Substitutions in a helical minibinder against a Pseudoalteromonas adhesin domain

A surface rich in glycine and valine poses an awkward chemical problem: it offers low nonpolar ridges and exposed backbone, but few side chains to grip. The site considered here, on an adhesin domain-containing protein from Pseudoalteromonas, is such a surface, made of strands and loops and bordered by acidic residues. All structures and binding outcomes below are computed predictions, and none has been measured in an assay.

The target sequence is: MKHTLLALASALVISQSVFADEQRSISKTFSQGASHELAIEFPVGQLDIQTTEGDNIEINVVLKPKTDDSWFSKNVELDKIEIESKQRGSELYLTIDNDEIQQEWSVKVPKSMALDIELGVGNVEVESLANSADIEVGVGKVRINSHENDFRSIALESGVGKSHIKGFENNIEYTKNMVSSDMKYRGQGQYTIKVEVGVGDAKFEKI

The starting binder, a 73-residue design with two helices, is: DMTIEEYIEEAEKGLEQYEEAKRVYRRILKENKDLSKETRRRIKRQLRIYDRFERRIEKFYKLLLKLKEKQNQ

Computed backbone of the complex, before any changes:
């Protein structure tokens, strides 16, 4: 099957960068192709994901370096920052492995794809989740909402902070151990959600 | 929404809370030799969970301090 090569090539067609007053914007589009999972990993910033009916993965990243040009005369380094992509079986893996800048990712993803997210510091928000998700945040918050009627399981865990599942009344198990909390739901749906936050809050809401 | 300074404060508070919770659990294990086997296992498991979280947060705390240093330069 020849469609695997098309997924890798589509990033080159739509990739662009915009420079404005010590910020840089990167836009890329990937075709879902044979991918069933989207993995995103970056050290610091914010990740906003919304699901779509289409089959394209649309990525917009704003890189926010320090504004002092003399201190950050690495304007050349901003020019060289790229989204790194790798096809790992059925998973498309995306990263900007740069821990010296704040990264603001806005992502539109096909609702048929599962999510695998790792963010060191910052917030992850997922709107209209319709598949499985595995999300880890070191310091920050995770907020998910979904229109799905049910899930196989939802497990939220916070090492220091709150875990809250809203929208399911039965089969909830809540545990608090001094500073940590976890909230688990078991249902009869298809998809599995797992969220882990080291310091901060994890929330899921059925809407 | 949060600044680097605010994330640093959250990380510091979290690390302090992890250390305090571990200190309390270690003291319970040391001072209560007649705890049930199940209770001892549960406490030891929780200590391992806190150790895992703490190691990750220390990594990100160092990252935050690095970012703050760059911001001030």
């Amino acid at each position: 099957m020849k469609h695997t090569l098309l997924a890798l090539a589509s990033a080159l067609v739509i990739s662009q960068s915009v420079f404005a007053d010590e910020q840089r914007s990167i836009s890329k589009t990937f075709s879902q192709g044979a991918s069933h999972e989207l993995a995103i990993e970056f050290p610091v910033g914010q990740l906003d994901i919304q699901t779509t009916e289409g089959d394209n993965i649309e990525i917009n990243v704003v890189l926010k370096p320090k504004t002092d040009d003399s201190w950050f005369s690495k304007n050349v380094e901003l020019d060289k920052i790229e989204i790194e992509s790798k096809q790992r079986g059925s998973e498309l893996y995306l990263t900007i492995d740069n821990d010296e800048i704040q990264q603001e990712w806005s992502v539109k993803v096909p609702k048929s794809m599962a999510l695998d997210i790792e963010l060191g510091v910052g917030n992850v928000e997922v709107e209209s989740l319709a598949n499985s998700a595995d999300i880890e945040v070191g310091v920050g918050k995770v907020r998910i909402n979904s229109h799905e009627n049910d899930f196989r399981s939802i497990a939220l865990e916070s090492g220091v902070g709150k875990s809250h599942i809203k929208g399911f009344e039965n089969n909830i198990e809540y545990t608090k151990n001094m500073v940590s909390s976890d909230m688990k739901y078991r249902g009869q749906g298809q998809y599995t959600i797992k969220v882990e936050v080291g310091v901060g809050d994890a929330k899921f809401e059925k809407i | 929404d949060m600044t680097i300074e605010e994330y640093i404060e959250e990380a510091e508070k979290g690390l302090e809370q992890y250390e305090e919770a571990k200190r309390v659990y270690r003291r319970i294990l040391k001072e209560n030799k007649d705890l049930s086997k199940e209770t001892r296992r549960r406490i030891k498991r929780q200590l391992r969970i806190y150790d895992r979280f703490e190691r990750r947060i220390e990594k990100f705390y160092k990252l935050l301090l690095k970012l703050k240093e760059k911001q001030n330069q």

Each mutant is made from the best design so far, called the incumbent, and compared with it. Substitutions always refer to the binder.

With Y7->Q/Y25->K/L64->M, the modelled complex seems far more loosely bound. In the starting binder, Y7 lies against target V121 and G122, Y25 against M178, and L64 against V121. Replacing both rings with flexible polar chains plausibly removes useful nonpolar cover, but the mutant has no reliable placement, so its contacts cannot be examined.

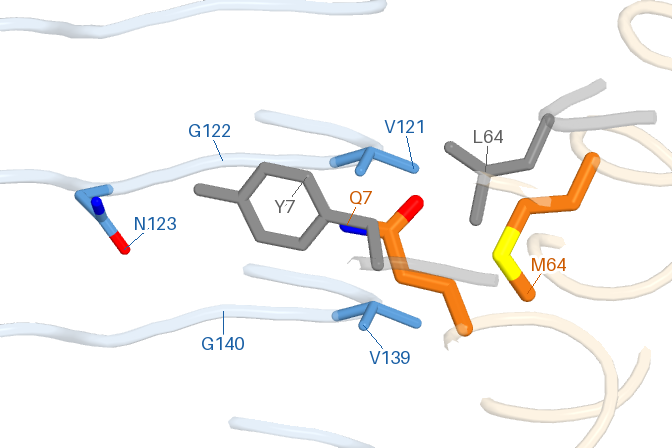
Y7->Q and L64->M near target V121 and G122, with old side chains in gray, new ones in orange and target residues in blue. The close-ups each come from a single predicted structure, whose polar contacts are dashed; the discussion ignores those that don't recur across predictions.

Under L47->I/Y50->D/K70->L, predicted binding goes down. Y50, on the second helix, rests on target V179 and S180 and hydrogen bonds to S180 and the N177 backbone. The short, charged aspartate only grazes M178, and the binder shifts, which makes this the likeliest cause. Binder L70 gains packing against target E100, while position 47 makes no steady contact.

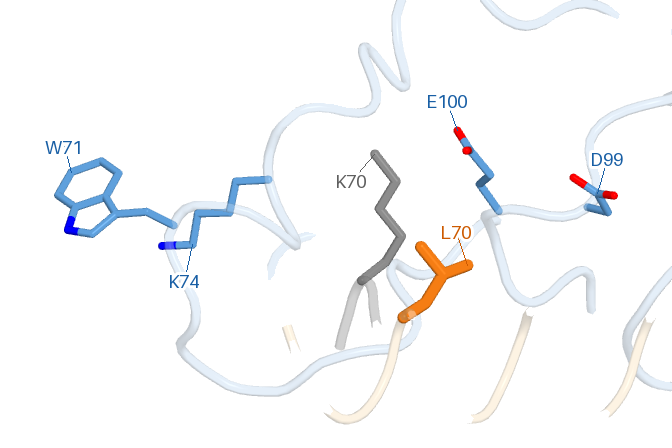
K70->L beside target D99 and E100.

If Y18->F/L64->I/Q73->M were made, binding would probably be compromised, according to the prediction. On the first helix, F18 still covers target G159 and V160 and adds V199, but without a hydroxyl it cannot hydrogen bond to the backbone of V160 and G198. I64 loses target V121, and position 73 stays clear of the interface. Either loss could contribute.

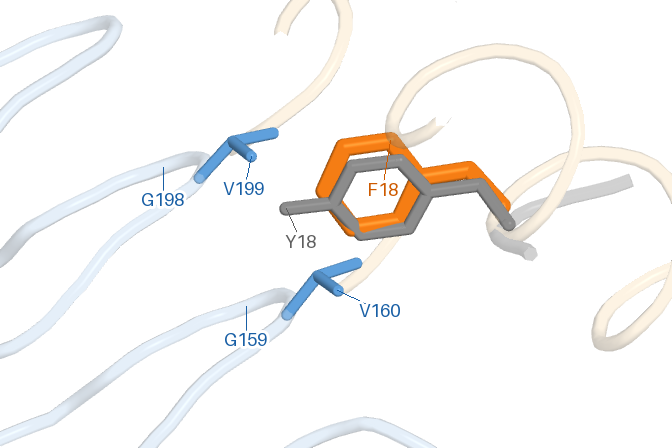
Y18->F among target G159, V160, G198 and V199.

Introducing I4->L/I57->T/F60->P increases the predicted affinity, and this mutant becomes the incumbent. L4 reaches target W71, which I4 did not. T57 keeps only V199 of the isoleucine's partners, while P60 stays on target G120 and G138 and trades V121 for V139. Smaller side chains may let the second helix settle closer to this flat patch, though proline usually strains a helix and no substitution can be credited alone.

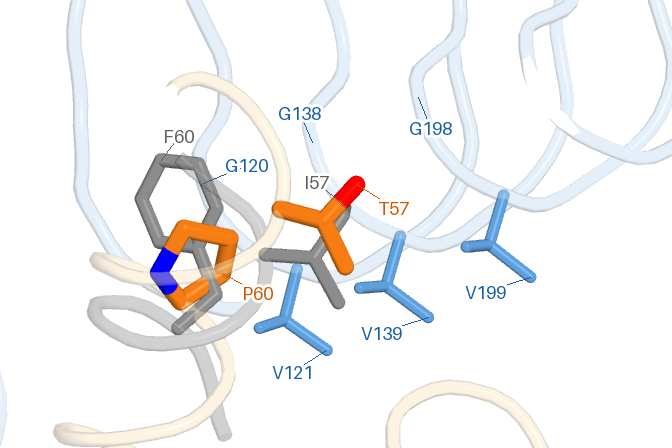
F60->P and I57->T over target G120, G138, V139 and V199.

After Q46->H/F53->M, the binder is predicted to hold the target more loosely than the incumbent does. H46 retains the hydrogen bond to target N177 but not that to S180. M53 covers most of the phenylalanine's patch, from target E157 to G159 and V197, but misses G198, and binder Y50 loses some backbone hydrogen bonds. A flexible chain may fit this level surface less well than a ring.

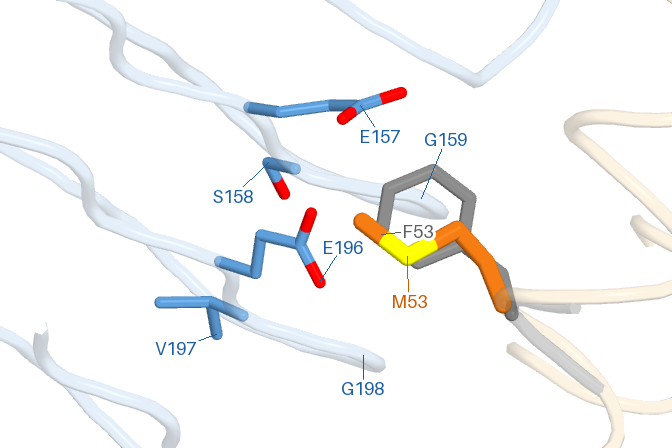
F53->M over target E157, S158, G159 and V197.

In the model, E10->M/R56->L/K70->L seems favorable to binding, and it is carried forward. Where the binder's glutamate merely brushed target V199, M10 lies against both V139 and V199. L56 gives up salt bridges to target E136 and E196 but still packs on them and on G198, and adds G138. L70 likewise exchanges a salt bridge with target E100 for packing, while binder K66 takes up that bridge. Together they suggest that nonpolar cover can outweigh exposed charge pairs here.

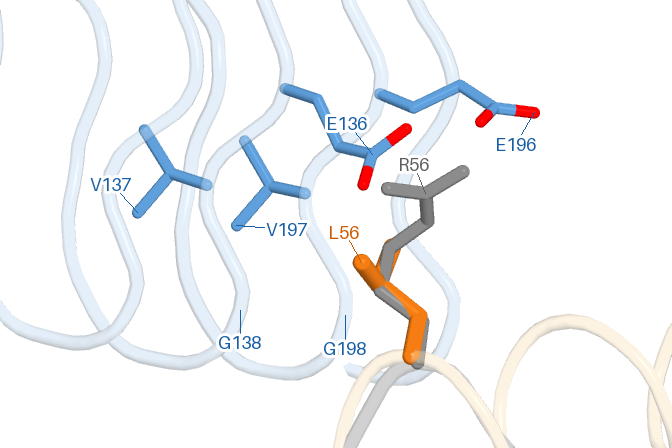
R56->L near target E136, G138, E196 and G198.

With Y50->A/R52->K/L56->K, the complex is expected to be more loosely bound. A50 loses all of the tyrosine's contacts with target N177, V179 and S180. K52 preserves the arginine's salt bridges to target E157 and E196, and K56 pairs with E136 and E196 at the cost of the leucine's packing. The restored charge pairs apparently do not repay these losses.

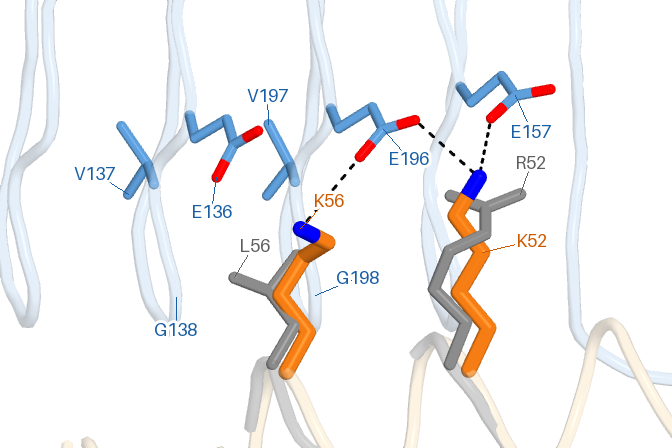
L56->K and R52->K facing target E136, E157 and E196.

Predicted binding goes up with R42->E/L63->V, which gives a new incumbent. Position 42 has no steady target contact before or after. V63 keeps target D99 but lets go of P43 and V44, and binder K66 gains packing on E100. The contacts do not readily explain the improvement.

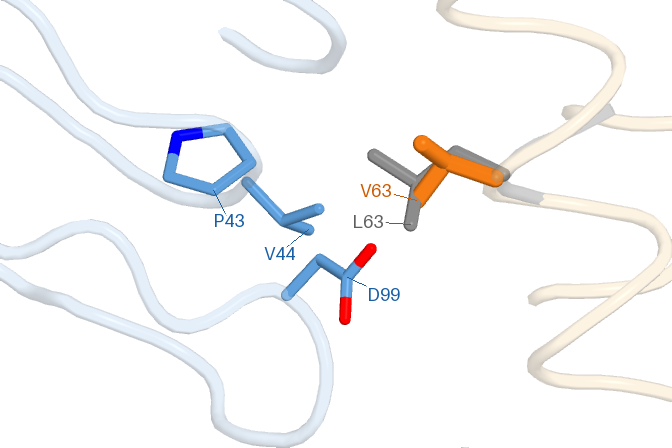
L63->V beside target P43, V44 and D99.

Were L4->V/F53->S made, the model indicates that binding would be severely compromised. The shorter V4 no longer reaches target W71. S53 only skims target G159 and G198, where the ring had covered E157, S158, G159 and V197, and binder Y7 and Y50 also lose contacts. Both positions seem to need enough bulk to span the gap, although their effects are not separated.

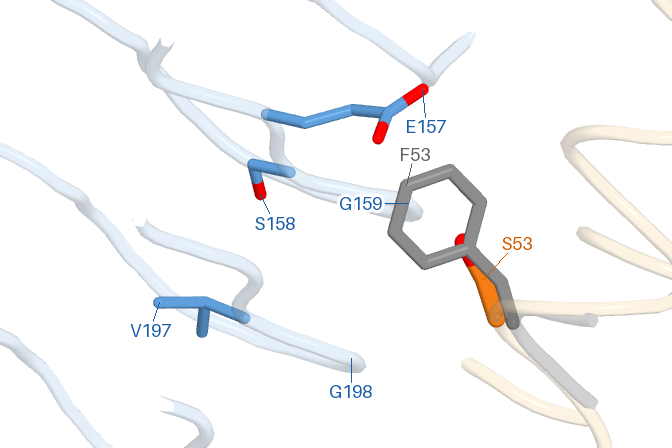
F53->S over target E157, S158, G159 and V197.

Introducing M10->I/A11->M/L56->Q greatly decreases the predicted affinity. The branched I10 hardly reaches target V139 and V199, though M11 now lies on V139. Q56 hydrogen bonds to the backbone of target V137 and E196, but abandons the leucine's broad packing across V137, G138 and E196 to G198. Burying a polar amide in place of that cover is probably a poor exchange.

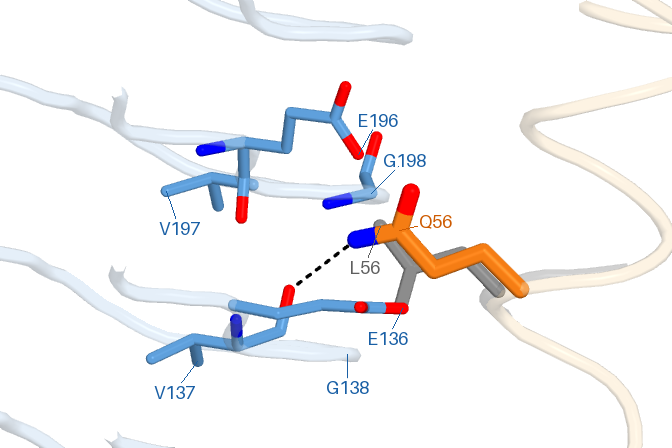
L56->Q near target E136, V137, G138 and E196.

After Y7->F/F53->W/L70->Y, the binder's computed hold is looser than the incumbent's. F7 keeps target V121 and gains G122, but loses W71 and V139. W53 spreads onto target E196 and G198 while binder L56 loses E196 and V197, which suggests that the larger ring crowds its neighbor. Y70 adds contact with target S73 and a hydrogen bond to E100, without rescuing the mutant.

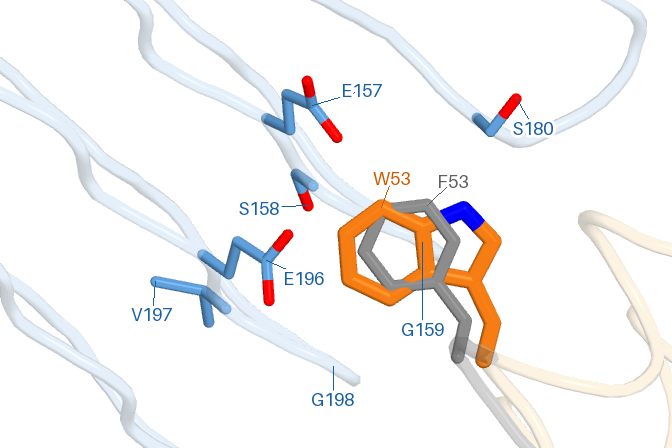
F53->W over target E157, G159, E196 and G198.

The prediction makes Y18->S/Y50->S/L64->W strongly unfavorable to binding. Neither serine holds a steady contact, so the tyrosines' packing and hydrogen bonds vanish around target G159, V160 and G198, and around N177, V179 and S180. W64 remains on target V121, but the binder shifts. A hydroxyl seems of little use without a ring to carry it to the surface.

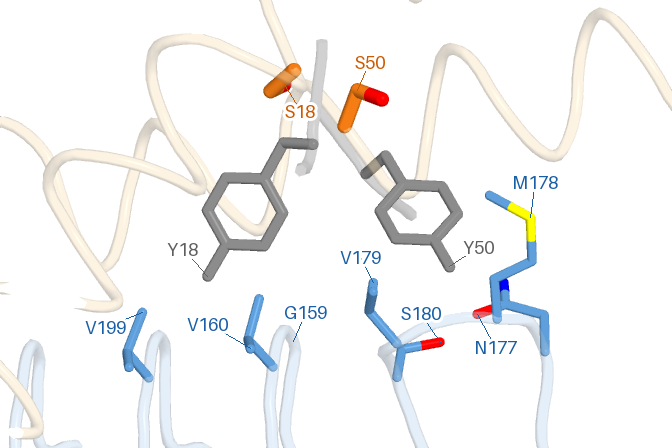
Y50->S and Y18->S near target V160, N177, V179 and S180.

With Q46->H/Y50->R, the modelled complex seems much more loosely bound. H46 now scarcely meets target N177, to which the glutamine was hydrogen bonded. R50 still bonds to target S180 and the N177 backbone, but loses the packing and backbone bonds at V179 and S180. Length and hydrogen bond donors alone appear not to replace tyrosine.

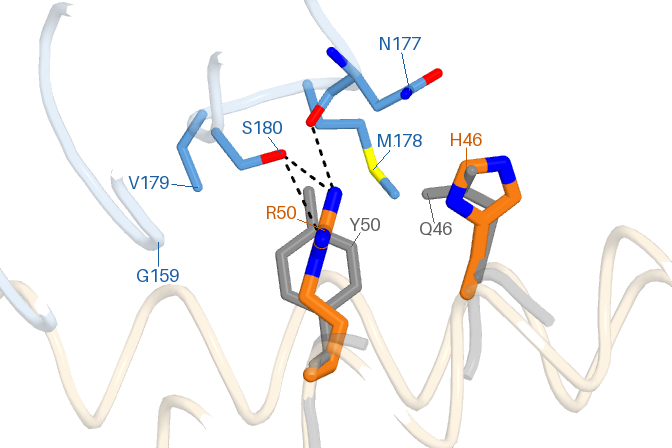
Y50->R and Q46->H beside target N177, V179 and S180.

Under L4->P/Y7->R, predicted binding falls sharply. P4 still touches target W71, but R7 keeps only V121 of a tyrosine footprint that included W71 and V139. A charge is probably ill suited to this nonpolar cluster, and proline may also disturb the start of the first helix.

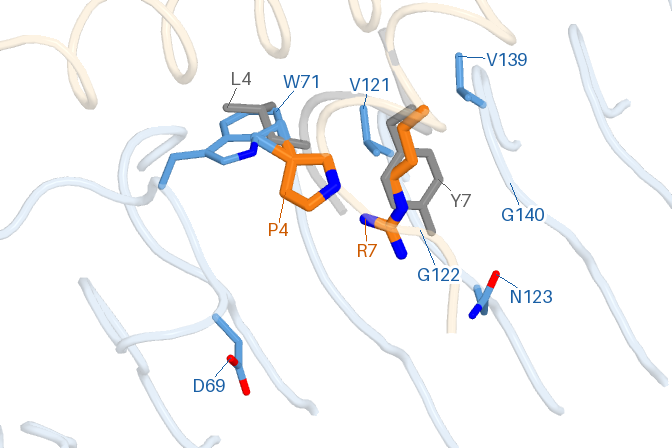
Y7->R and L4->P near target W71, V121 and V139.

If Y7->I/G14->N/Q71->W were made, binding is predicted to suffer badly. The mutant cannot be placed with confidence, so only the old contacts offer clues. The binder loses the Y7 ring from target W71, V121 and V139, and gains bulk where G14 grazed target V160 and V199 and where Q71 grazed target S70 and W71. Lost cover and crowding are both possible.

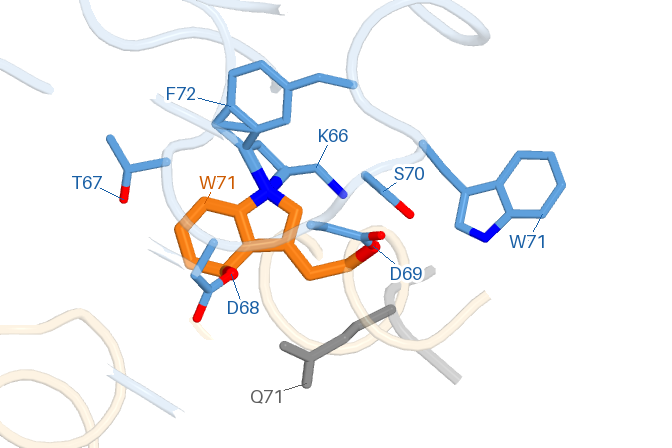
Q71->W on the binder, near target S70 and W71.

Introducing Q17->L/N72->A leaves the predicted affinity essentially unchanged, and the incumbent stays. L17 rests on target V160 and V179 just as the glutamine did, suggesting that the amide contributes little. Binder position 72 makes no steady contact in either form.

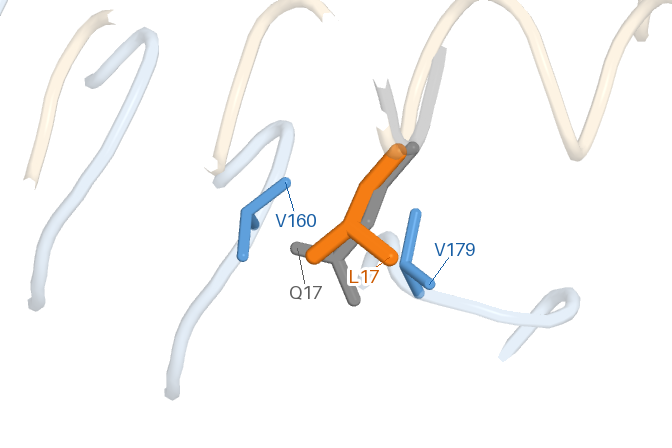
Q17->L against target V160 and V179.

After L64->I/K66->R, the binder is expected to hold about as tightly as the incumbent, which is retained. I64 this time keeps its contact with target V121. R66 retains the salt bridge to target E100 but loses D99, so bridging both acids appears dispensable.

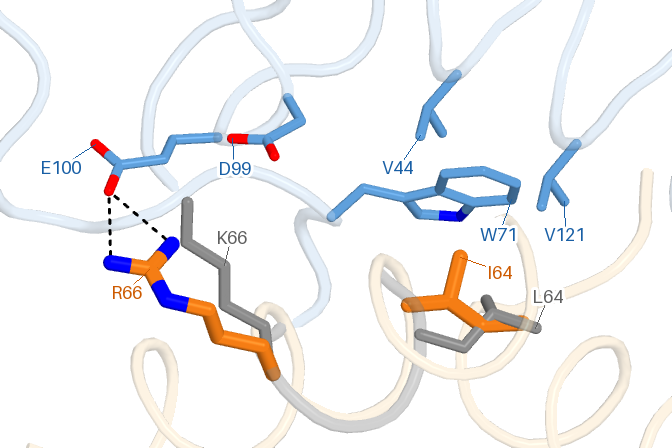
K66->R and L64->I near target D99, E100 and V121.

In the model, Q17->K/Y18->F/V24->I seems inconsequential for binding, and it is not adopted. K17 still lies on target V160 and V179, and I24 on M178. F18 keeps target G159, V160 and V199 while losing the hydrogen bond to the G198 backbone. The ring thus seems to matter more than the hydroxyl. The earlier decline with Y18->F/L64->I/Q73->M may reflect the starting design, in which Y18 also bonded to target V160.

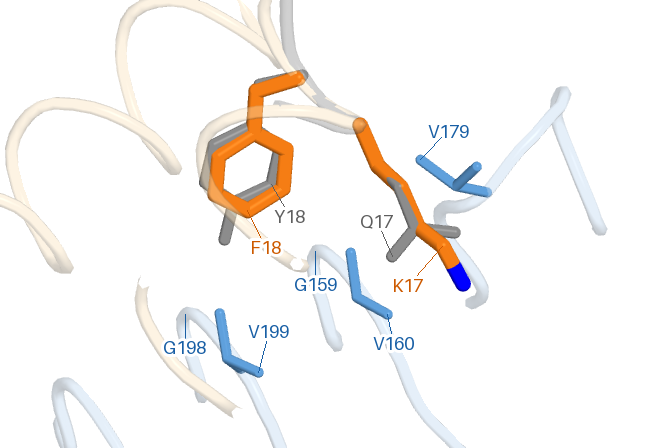
Y18->F and Q17->K near target V160, V179 and V199.

The best design overall combines I4->L/I57->T/F60->P, E10->M/R56->L/K70->L and R42->E/L63->V. It has a confidently modelled interface and is predicted to bind far better than the start.

Its sequence is: DMTLEEYIEMAEKGLEQYEEAKRVYRRILKENKDLSKETRREIKRQLRIYDRFERLTEKPYKVLLKLKELQNQ

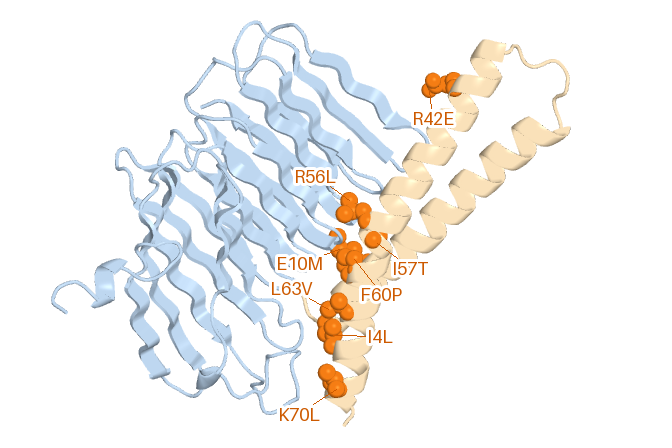
The final complex, with the target in pale blue, the binder in pale orange and side chains that differ from the start as orange spheres.

For this target, the predictions favor broad nonpolar cover anchored by aromatic rings, though the grouped substitutions make each assignment an inference. The interface appears to rest on binder Y7 against target W71, V121 and V139, tyrosine or phenylalanine at 18 against G159, V160 and V199, and F53 over E157 to G159. Binder Y50 supplies both packing and hydrogen bonds around target N177 to S180. Every mutant that replaces Y7, Y50 or F53 is predicted to bind less well.

Around these rings, the favored binder has leucine at 4 to reach target W71, methionine at 10 to span V139 and V199, leucine at 56 over G138 and G198, and compact residues at 57, 60 and 63. Positive side chains at 52 and 66 meet the acidic border, while positions 17, 24 and 64 tolerate some variation. The predictions argue against shrinking the aromatic anchors, putting charges in their place, enlarging F53, or trading the packing at 56 for polar contacts.